Substitutions in a minibinder against a bacterial ferredoxin

The target is a bacterial ferredoxin: MAGGGSVSAPSTEANGKRGPRGTVVIDAERCKGCELCIPACPPEVLRMSSNRNASGYLLPELLEGCTGCGACLMVCPDFCFEVYRFDPKAAEGA

The starting minibinder is: PSVRERMIRVLEEVMRIFEENDLPEIMRRAFRYNLMFVLYGDFRGMRRMYLKVVHLKLQRIREVVESRRVKRRLLRLIREVERLQQQ

Computed backbone of the complex, before any changes:
């Protein structure tokens, strides 16, 4: 049904909106620490961490509230993000 | 043609390159987000950053592609984006 790496999770209301939910998986070794993803994230759930990859670049980390919109993948010059959106219909399968 | 229309043509050519060559799926998926944004998003409000990002992404793809023919196609697209950045 849905493509693009949907995962099953129920929608929850959190501080703000009931909108779509999602997550990203960050390929740490591709990251060059450019920080472009930070201002591009509409719910502001990305920030730079103190962790570094093997090449020594600081890495972003994901906070709660990702909507799976793909803006981080759109702006990342090093293709570090795999974007997933939760499928509400799959969550109802219980 | 407008800057937006010329950017659409650049991205359509990128998608054709990916279709014609066995390039990593993550890169194709990423450029599809760029195409969707110029078609349906706030391109005018984010034009400068958008062009900078696409320019960087094309350079990164060109660095990893082995085919000299594909490298030349990408260079032509990079030059077109540079021209758009000047407008």
């Amino acid at each position: 049904m849905a493509g693009g790496g949907s995962v099953s999770a129920p929608s929850t209301e959190a501080n703000g909106k009931r909108g779509p939910r999602g997550t990203v998986v960050i390929d740490a070794e591709r990251c060059k620490g450019c920080e472009l993803c930070i201002p591009a994230c509409p719910p502001e759930v990305l920030r730079m961490s103190s962790n570094r990859n093997a090449s020594g670049y600081l890495l972003p980390e994901l906070l709660e509230g990702c909507t799976g919109c793909g803006a981080c993948l759109m702006v990342c010059p090093d293709f570090c993000f795999e974007v997933y959106r939760f499928d509400p219909k799959a969550a109802e399968g219980a | 043609p407008s800057v937006r229309e010329r950017m659409i043509r650049v991205l359509e050519e990128v998608m054709r390159i990916f279709e014609e060559n066995d390039l990593p799926e993550i890169m194709r998926r990423a450029f599809r987000y760029n195409l969707m944004f110029v078609l349906y998003g706030d391109f005018r409000g984010m034009r400068r950053m958008y062009l900078k990002v696409v320019h960087l992404k094309l350079q990164r793809i060109r660095e990893v592609v082995e085919s000299r023919r594909v490298k030349r196609r990408l260079l032509r697209l990079i030059r077109e984006v540079e021209r758009l950045q000047q407008q």

Every structure and binding outcome described here is computed, and none comes from a measurement.

What happens when the binder receives p.Ala30Ser + p.Ile61Phe, in its second and third helices respectively?

Result: Predicted affinity rises sharply, and this candidate becomes the parent sequence, on which further substitutions are made. Ser30 rests against the target's Leu73 and Phe79 as alanine does, but adds a hydrogen bond to the Leu73 backbone. Phe61 loses isoleucine's contact with target Phe79. A small hydroxyl satisfying a backbone group is the likelier source of the gain, although the two changes are not separated.

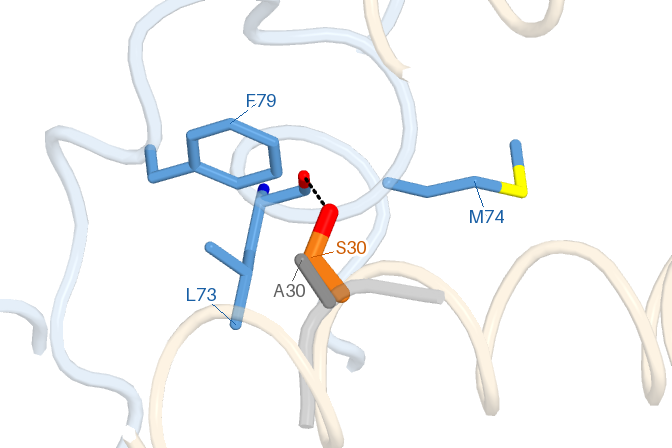
The p.Ala30Ser substitution, with the old side chain gray, the new one orange, and target Leu73, Met74 and Phe79 blue. Throughout, dashed lines are the polar contacts of just the one model drawn; the text counts only contacts that most of the models share.

How does the second helix take to a pair of tyrosines, p.Arg29Tyr + p.Phe37Tyr?

Result: The candidate is predicted to bind worse, so the parent sequence stays. Arg29 only grazes target Leu73 and Val83, and Tyr29 only grazes Phe79. Tyr37 meets target Met74 just as phenylalanine does. The binder sits differently on the target, but these contacts do not explain the loss.

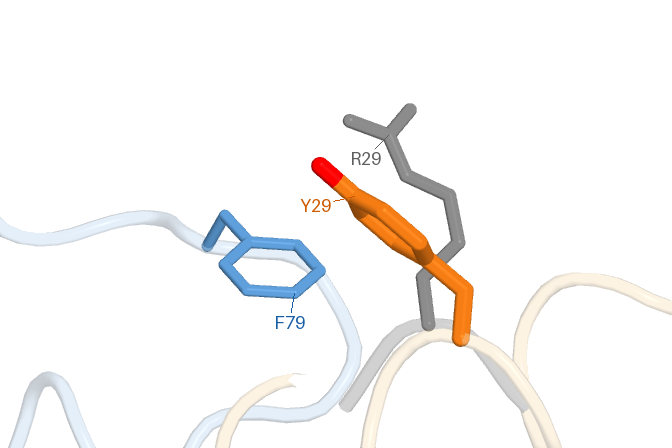
The p.Arg29Tyr substitution near target Phe79, with the parent overlaid on the new pose.

What about adding charges with p.Met27Lys + p.Ser67Asp?

Result: The modelled interaction gets much weaker, and the pair is dropped. Lys27, in the second helix, retains methionine's contact with target Phe79 but brings a positive charge near the target's Arg30. Loop position 67 has no lasting contact in either form, so repulsion at position 27 is a plausible cause.

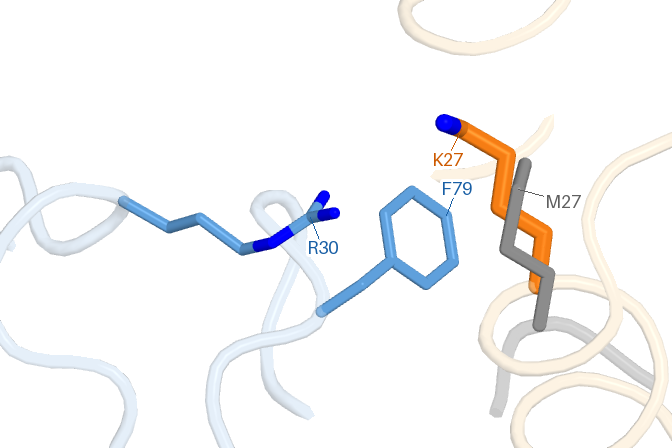
The p.Met27Lys substitution beside target Arg30 and Phe79.

Does a positive charge one position earlier behave similarly, in p.Ile26Arg + p.Tyr50Met?

Result: This pair is predicted to be beneficial and joins the parent sequence. Ile26 simply lies against target Leu73, Phe79 and Glu82. Arg26 still touches Leu73 and Phe79, while forming salt bridges with target Asp27 and Glu82 and a hydrogen bond to the Phe79 backbone. It too approaches target Arg30, but its acidic partners may compensate. In the third helix, Met50 reaches target Met74, whereas tyrosine has no steady partner, so either substitution could contribute.

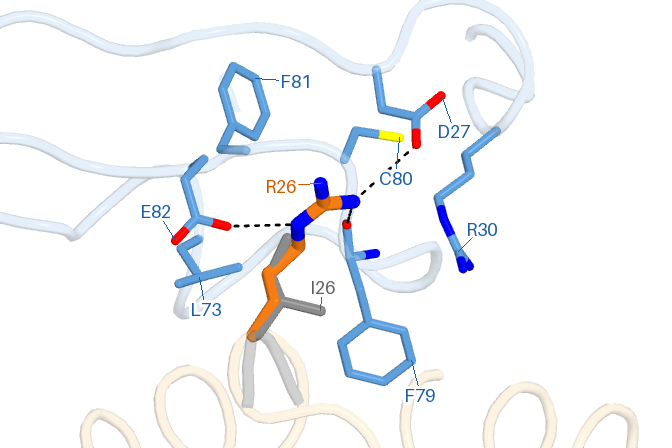
The p.Ile26Arg substitution among target Asp27, Arg30, Leu73, Phe79 and Glu82.

What follows from exchanging one hydrophobic side chain for another, as in p.Met27Phe + p.Leu56Ile?

Result: Predicted affinity falls, and neither is kept. Phe27 preserves the contact with target Phe79 and also presses against target Arg30, while Ile56, like leucine, touches target Pro77. No partner is lost, so the cause is unclear; a rigid ring or a branch close to the helix backbone may fit less comfortably.

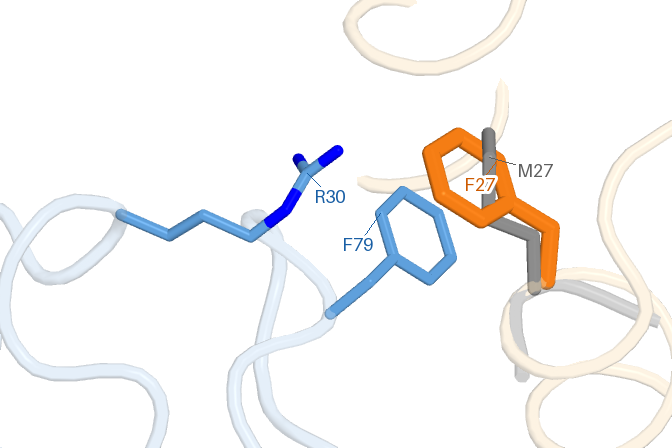
The p.Met27Phe substitution with target Arg30 and Phe79.

How do the larger side chains of p.Ser30Lys + p.Val53Trp fare?

Result: By the model, this candidate is far less likely to bind, and it is set aside. In the parent sequence, Ser30 bonds to the backbone of target Leu73, and Val53 sits against target Val75. The candidate cannot be placed reliably, so its contacts are unknown. Crowding at either site is a reasonable guess.

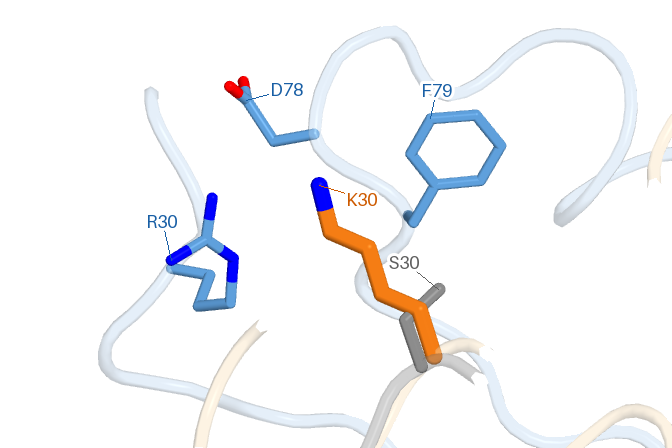
The p.Ser30Lys substitution with target Arg30, Asp78 and Phe79, the parent superimposed on the new pose.

What if a hydroxyl is removed and a lysine replaced, through p.Tyr33Phe + p.Lys57Asn?

Result: The pair is predicted to be strongly deleterious and is discarded. The binder's Tyr33 covers target Gly70, Leu73 and Met74, while its Lys57 bonds to the Met74 backbone and lies along Cys76, Pro77 and Phe79. No dependable arrangement emerges for the candidate. Phenylalanine preserves the ring whereas asparagine lacks lysine's reach and charge, which casts more suspicion on position 57.

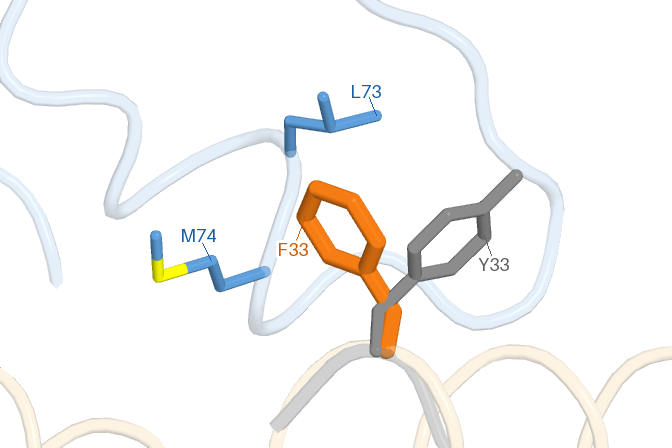
The p.Tyr33Phe substitution near target Leu73 and Met74, with the parent laid over the new pose.

What comes of making two valines polar, with p.Val14Thr + p.Val64Glu?

Result: The change is predicted to be neutral, and the parent sequence is retained. Neither position 14, in the first helix, nor position 64, in the third, holds a steady target contact before or after, although the binder adopts a different pose.

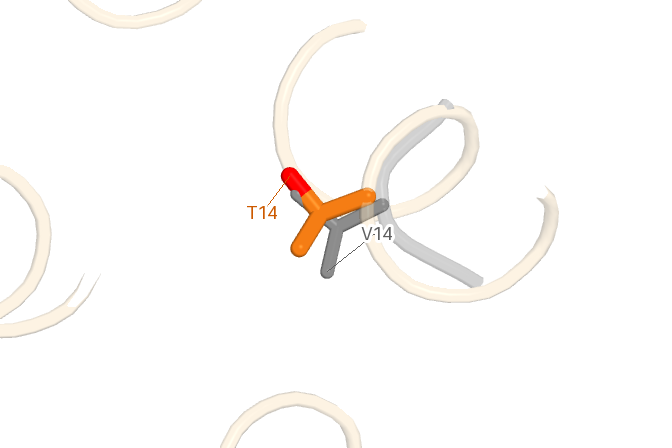
The p.Val14Thr substitution, with the parent overlaid on the new pose and no target residue near enough to draw.

Where does p.Arg26Lys + p.Lys57Phe lead?

Result: Predicted affinity falls steeply, and the candidate is rejected. Its position on the target is too uncertain to read contacts from. Lys26 keeps the charge but lacks arginine's broad hydrogen-bonding group, and a phenylalanine side chain cannot replace the bond from Lys57 to the backbone of target Met74. Either could be responsible.

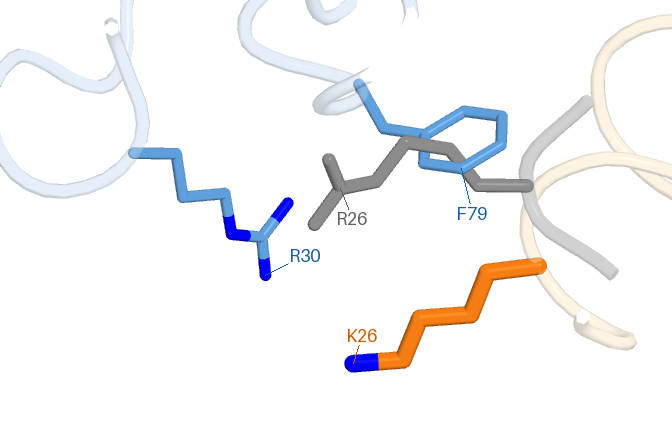
The p.Arg26Lys substitution with target Arg30 and Phe79, the parent superimposed on the new pose.

How does the binder respond to p.Arg26Tyr + p.Phe31Tyr?

Result: It is predicted to bind much worse, so neither substitution stays. Tyr26 leans on target Arg30 and Phe79, without arginine's salt bridges to Asp27 and Glu82 or its backbone hydrogen bond. Tyr31 keeps phenylalanine's contact with target Phe79. The missing polar network is the more evident explanation, though the added hydroxyl at position 31 may also carry a cost.

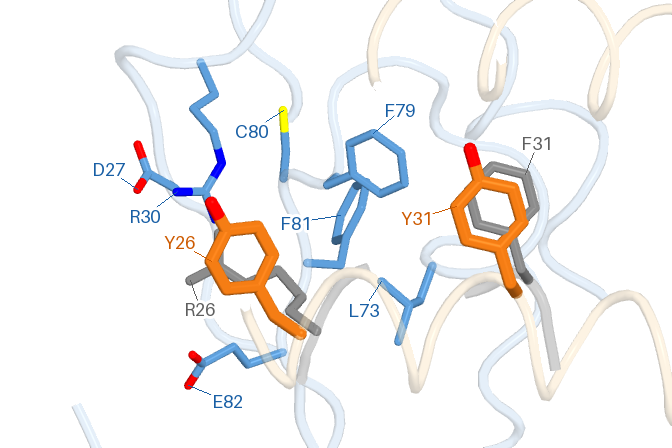
The p.Arg26Tyr + p.Phe31Tyr pair among target Asp27, Arg30, Leu73, Phe79 and Glu82.

What happens when glutamate returns in different company, as p.Lys52Met + p.Val64Glu?

Result: The modelled interaction gets stronger, and both substitutions enter the parent sequence. Neither original side chain has a steady partner. Now Glu64 forms a salt bridge with target Arg30, Met52 brushes target Leu36, and the binder's Phe61 settles against target Phe79. The salt bridge is an appealing explanation, but Glu64 forms none in the neutral candidate with Thr14, so its value seems to depend on context.

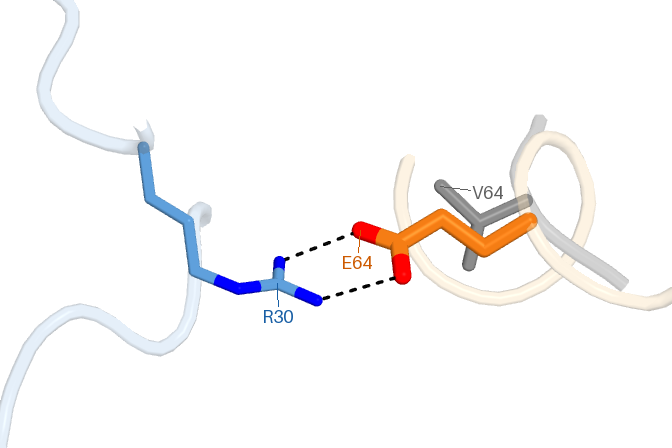
The p.Val64Glu substitution beside target Arg30.

What does a charge reversal plus an aromatic ring do, in p.Arg26Glu + p.Val53Tyr?

Result: The candidate is less likely to bind, by the model, and is not kept. Glu26 gives up arginine's salt bridges and backbone bond, and places a negative charge near target Glu82, where repulsion is expected. Tyr53 maintains valine's contact with target Val75. Extra packing between binder Lys57 and target Met74 apparently does not compensate.

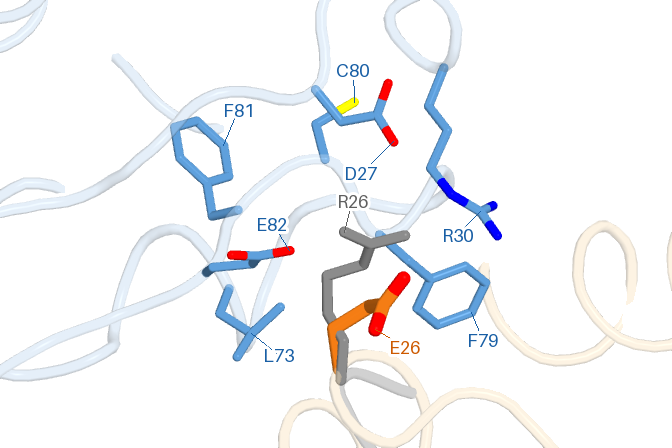
The p.Arg26Glu substitution among target Asp27, Arg30, Phe79, Phe81 and Glu82.

How about neighbouring changes in the second helix, p.Arg29Tyr + p.Ser30Thr?

Result: Predicted affinity falls a long way, leaving the parent sequence in place. Tyr29 trades arginine's hydrogen bond to the backbone of target Val83 for contact with Leu73. Thr30 still touches target Leu73 and Phe79 but loses serine's bond to the Leu73 backbone, which binder Lys57 now engages. Threonine's extra methyl may turn its hydroxyl away, though either lost bond could matter.

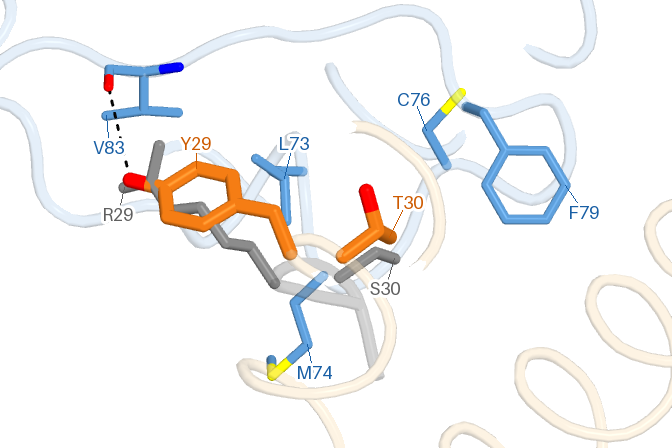
The p.Arg29Tyr + p.Ser30Thr pair with target Leu73, Met74, Phe79 and Val83.

What is the effect of a more hydrophobic second helix, through p.Asn34Phe + p.Phe37Ile?

Result: It is predicted to be highly deleterious, and the pair is dropped. Both new side chains touch target Met74, as Phe37 does in the parent, but Asn34's hydrogen bond to that residue's backbone disappears. Binder Met50 and Phe61 also lose hold of target Met74 and Phe79, respectively, suggesting that the altered shapes disturb the third helix's fit.

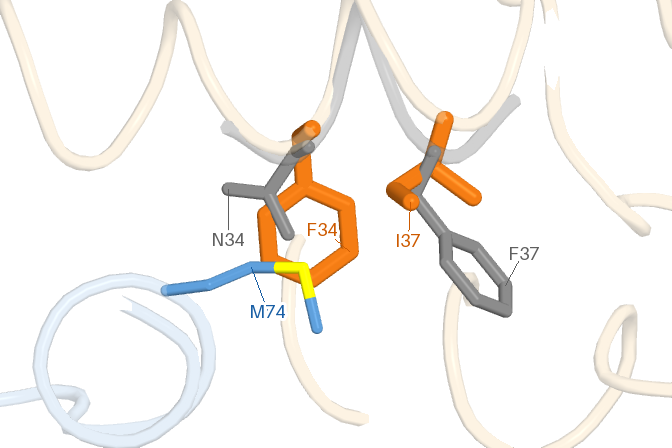
The p.Asn34Phe + p.Phe37Ile pair around target Met74.

Suppose the threonine comes with an alanine instead: how does p.Arg26Ala + p.Ser30Thr do?

Result: The modelled interaction gets far weaker, and the parent sequence stands. Ala26 scarcely reaches target Glu82, and Thr30 again lacks the bond to target Leu73. Binder Arg29 picks up a salt bridge with Glu82 and binder Lys57 bonds to the Leu73 backbone, while Phe61 leaves target Phe79. These replacement contacts appear to be poor stand-ins for the originals.

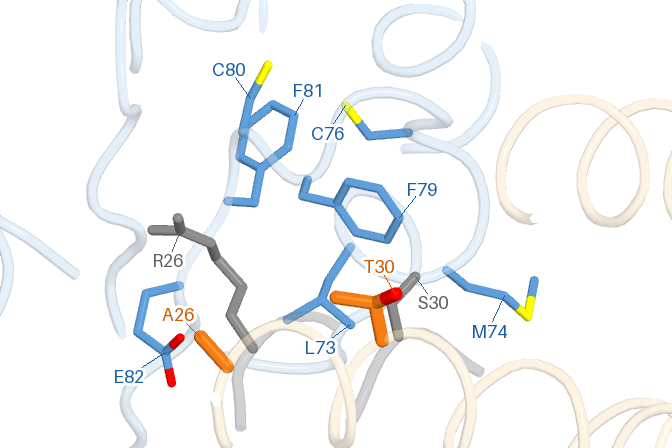
The p.Arg26Ala + p.Ser30Thr pair with target Leu73, Phe79, Phe81 and Glu82.

And with leucine and asparagine at those positions, p.Arg26Leu + p.Ser30Asn?

Result: This candidate is also predicted to bind far worse and is set aside. Leu26 touches target Glu82 but cannot pair with its charge. Asn30 lies against target Leu73 and Phe79 without serine's backbone bond, and binder Lys57 again bonds to Leu73. Polarity alone seems insufficient at position 30, where length and geometry probably count too.

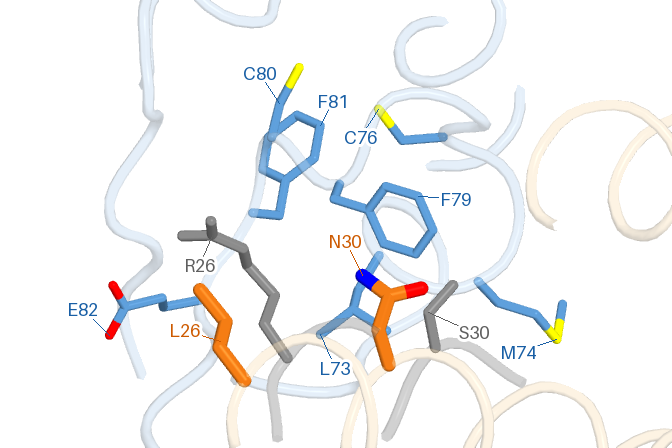
The p.Arg26Leu + p.Ser30Asn pair with target Leu73, Phe79, Phe81 and Glu82.

What do aromatic side chains capable of hydrogen bonding bring, in p.Arg26Tyr + p.Asn34Trp?

Result: Binding becomes much less likely, by the model, and neither is retained. Tyr26 hydrogen-bonds to target Arg30 and touches Phe79 and Glu82, but the salt bridges are gone. Trp34 preserves the bond to the backbone of target Met74. However, binder Lys57 shifts its bonding from Met74 to the target's Leu73 and Cys76 backbones, and binder Met50 and Phe61 lose their packing. Those last losses also accompany Phe34, hinting that bulk here displaces the third helix.

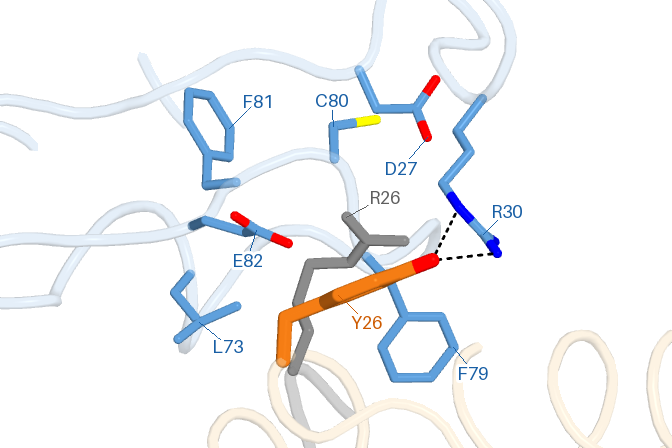
The p.Arg26Tyr substitution among target Asp27, Arg30, Phe79 and Glu82.

How does the design fare with p.Met7Ala + p.Phe61Met?

Result: Predicted affinity is about unchanged, and the parent sequence is kept. Position 7, in the first helix, has no steady target contact either way. Met61 only skims target Phe79, and binder Asn34 loses its bond to target Met74. Neither that bond nor the ring at position 61 appears indispensable here.

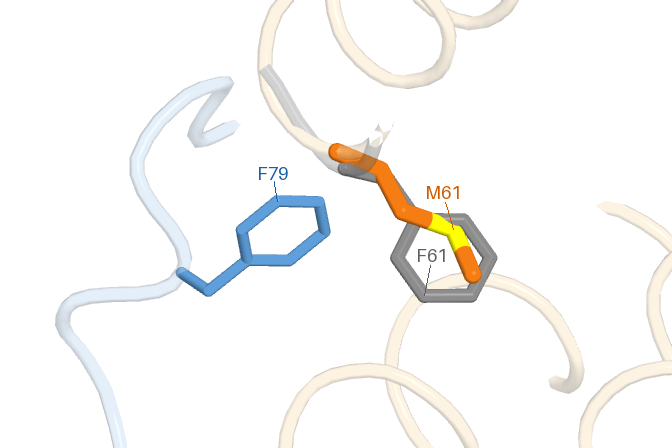
The p.Phe61Met substitution beside target Phe79.

What happens with proline and histidine in the second helix, p.Glu25Pro + p.Met27His?

Result: The pair is predicted to be neutral and is not carried forward. Position 25 has no lasting target contact in either form, His27 keeps methionine's contact with target Phe79, and binder Arg29 gains a salt bridge with target Glu82. Proline may be tolerated because it lies near the helix's start, and a mostly uncharged histidine would avoid the repulsion suspected for Lys27.

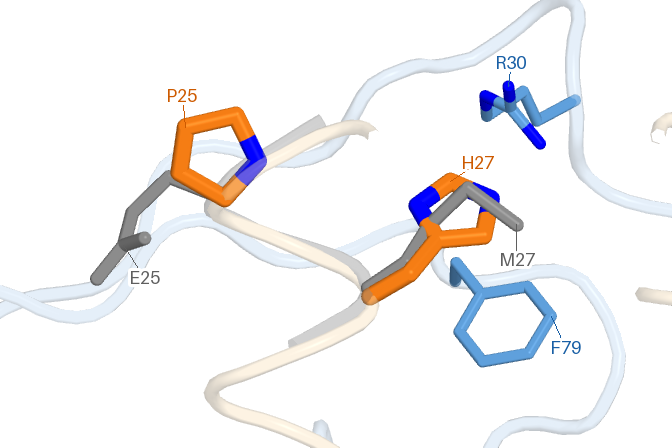
The p.Glu25Pro + p.Met27His pair with target Arg30 and Phe79.

The best candidate overall carries p.Ile26Arg + p.Ala30Ser + p.Tyr50Met + p.Lys52Met + p.Ile61Phe + p.Val64Glu. It has a confidently modelled interface and is predicted to bind far better than the starting design.

Its sequence is: PSVRERMIRVLEEVMRIFEENDLPERMRRSFRYNLMFVLYGDFRGMRRMMLMVVHLKLQRFREEVESRRVKRRLLRLIREVERLQQQ

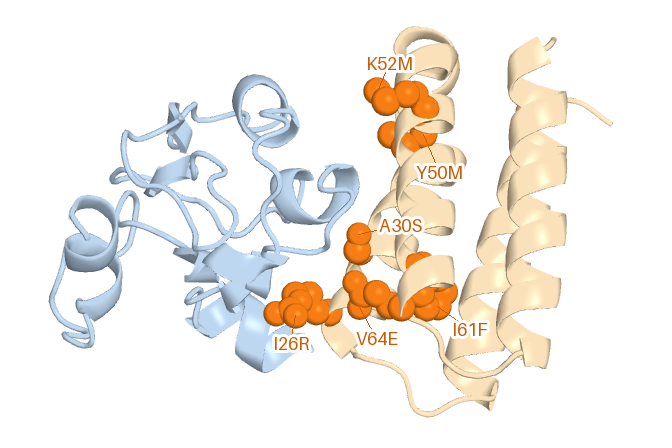
The whole final complex, with the target pale blue, the binder pale orange, and side chains that differ from the start as orange spheres.

So what does this ferredoxin want from a binder? The predictions favor two helices covering the largely hydrophobic target surface from Leu73 to Phe79. Binder Met27, Phe31 and Phe61 surround target Phe79, and binder Tyr33, Phe37 and Met50 gather around target Met74. The binder's Val53 and Leu56 meet target Val75 and Pro77. Within this patch, the predictions favor polar side chains sized to reach the target's backbone: a small serine at 30, a compact asparagine at 34 and a long lysine at 57.

Around the patch, they favor complementary charges: binder Arg26 for target Asp27 and Glu82, and binder Glu64, in a suitable context, for target Arg30. Binder Arg60 pairs with target Asp78, though it is never varied.

They disfavor replacing the binder's Arg26, Ser30 or Lys57, putting lysine at 27 or tyrosine at 29, and placing a large ring at 34, while histidine at 27 and methionine at 61 appear tolerated. Because every candidate changes two residues at once, each of these single-position preferences remains an inference.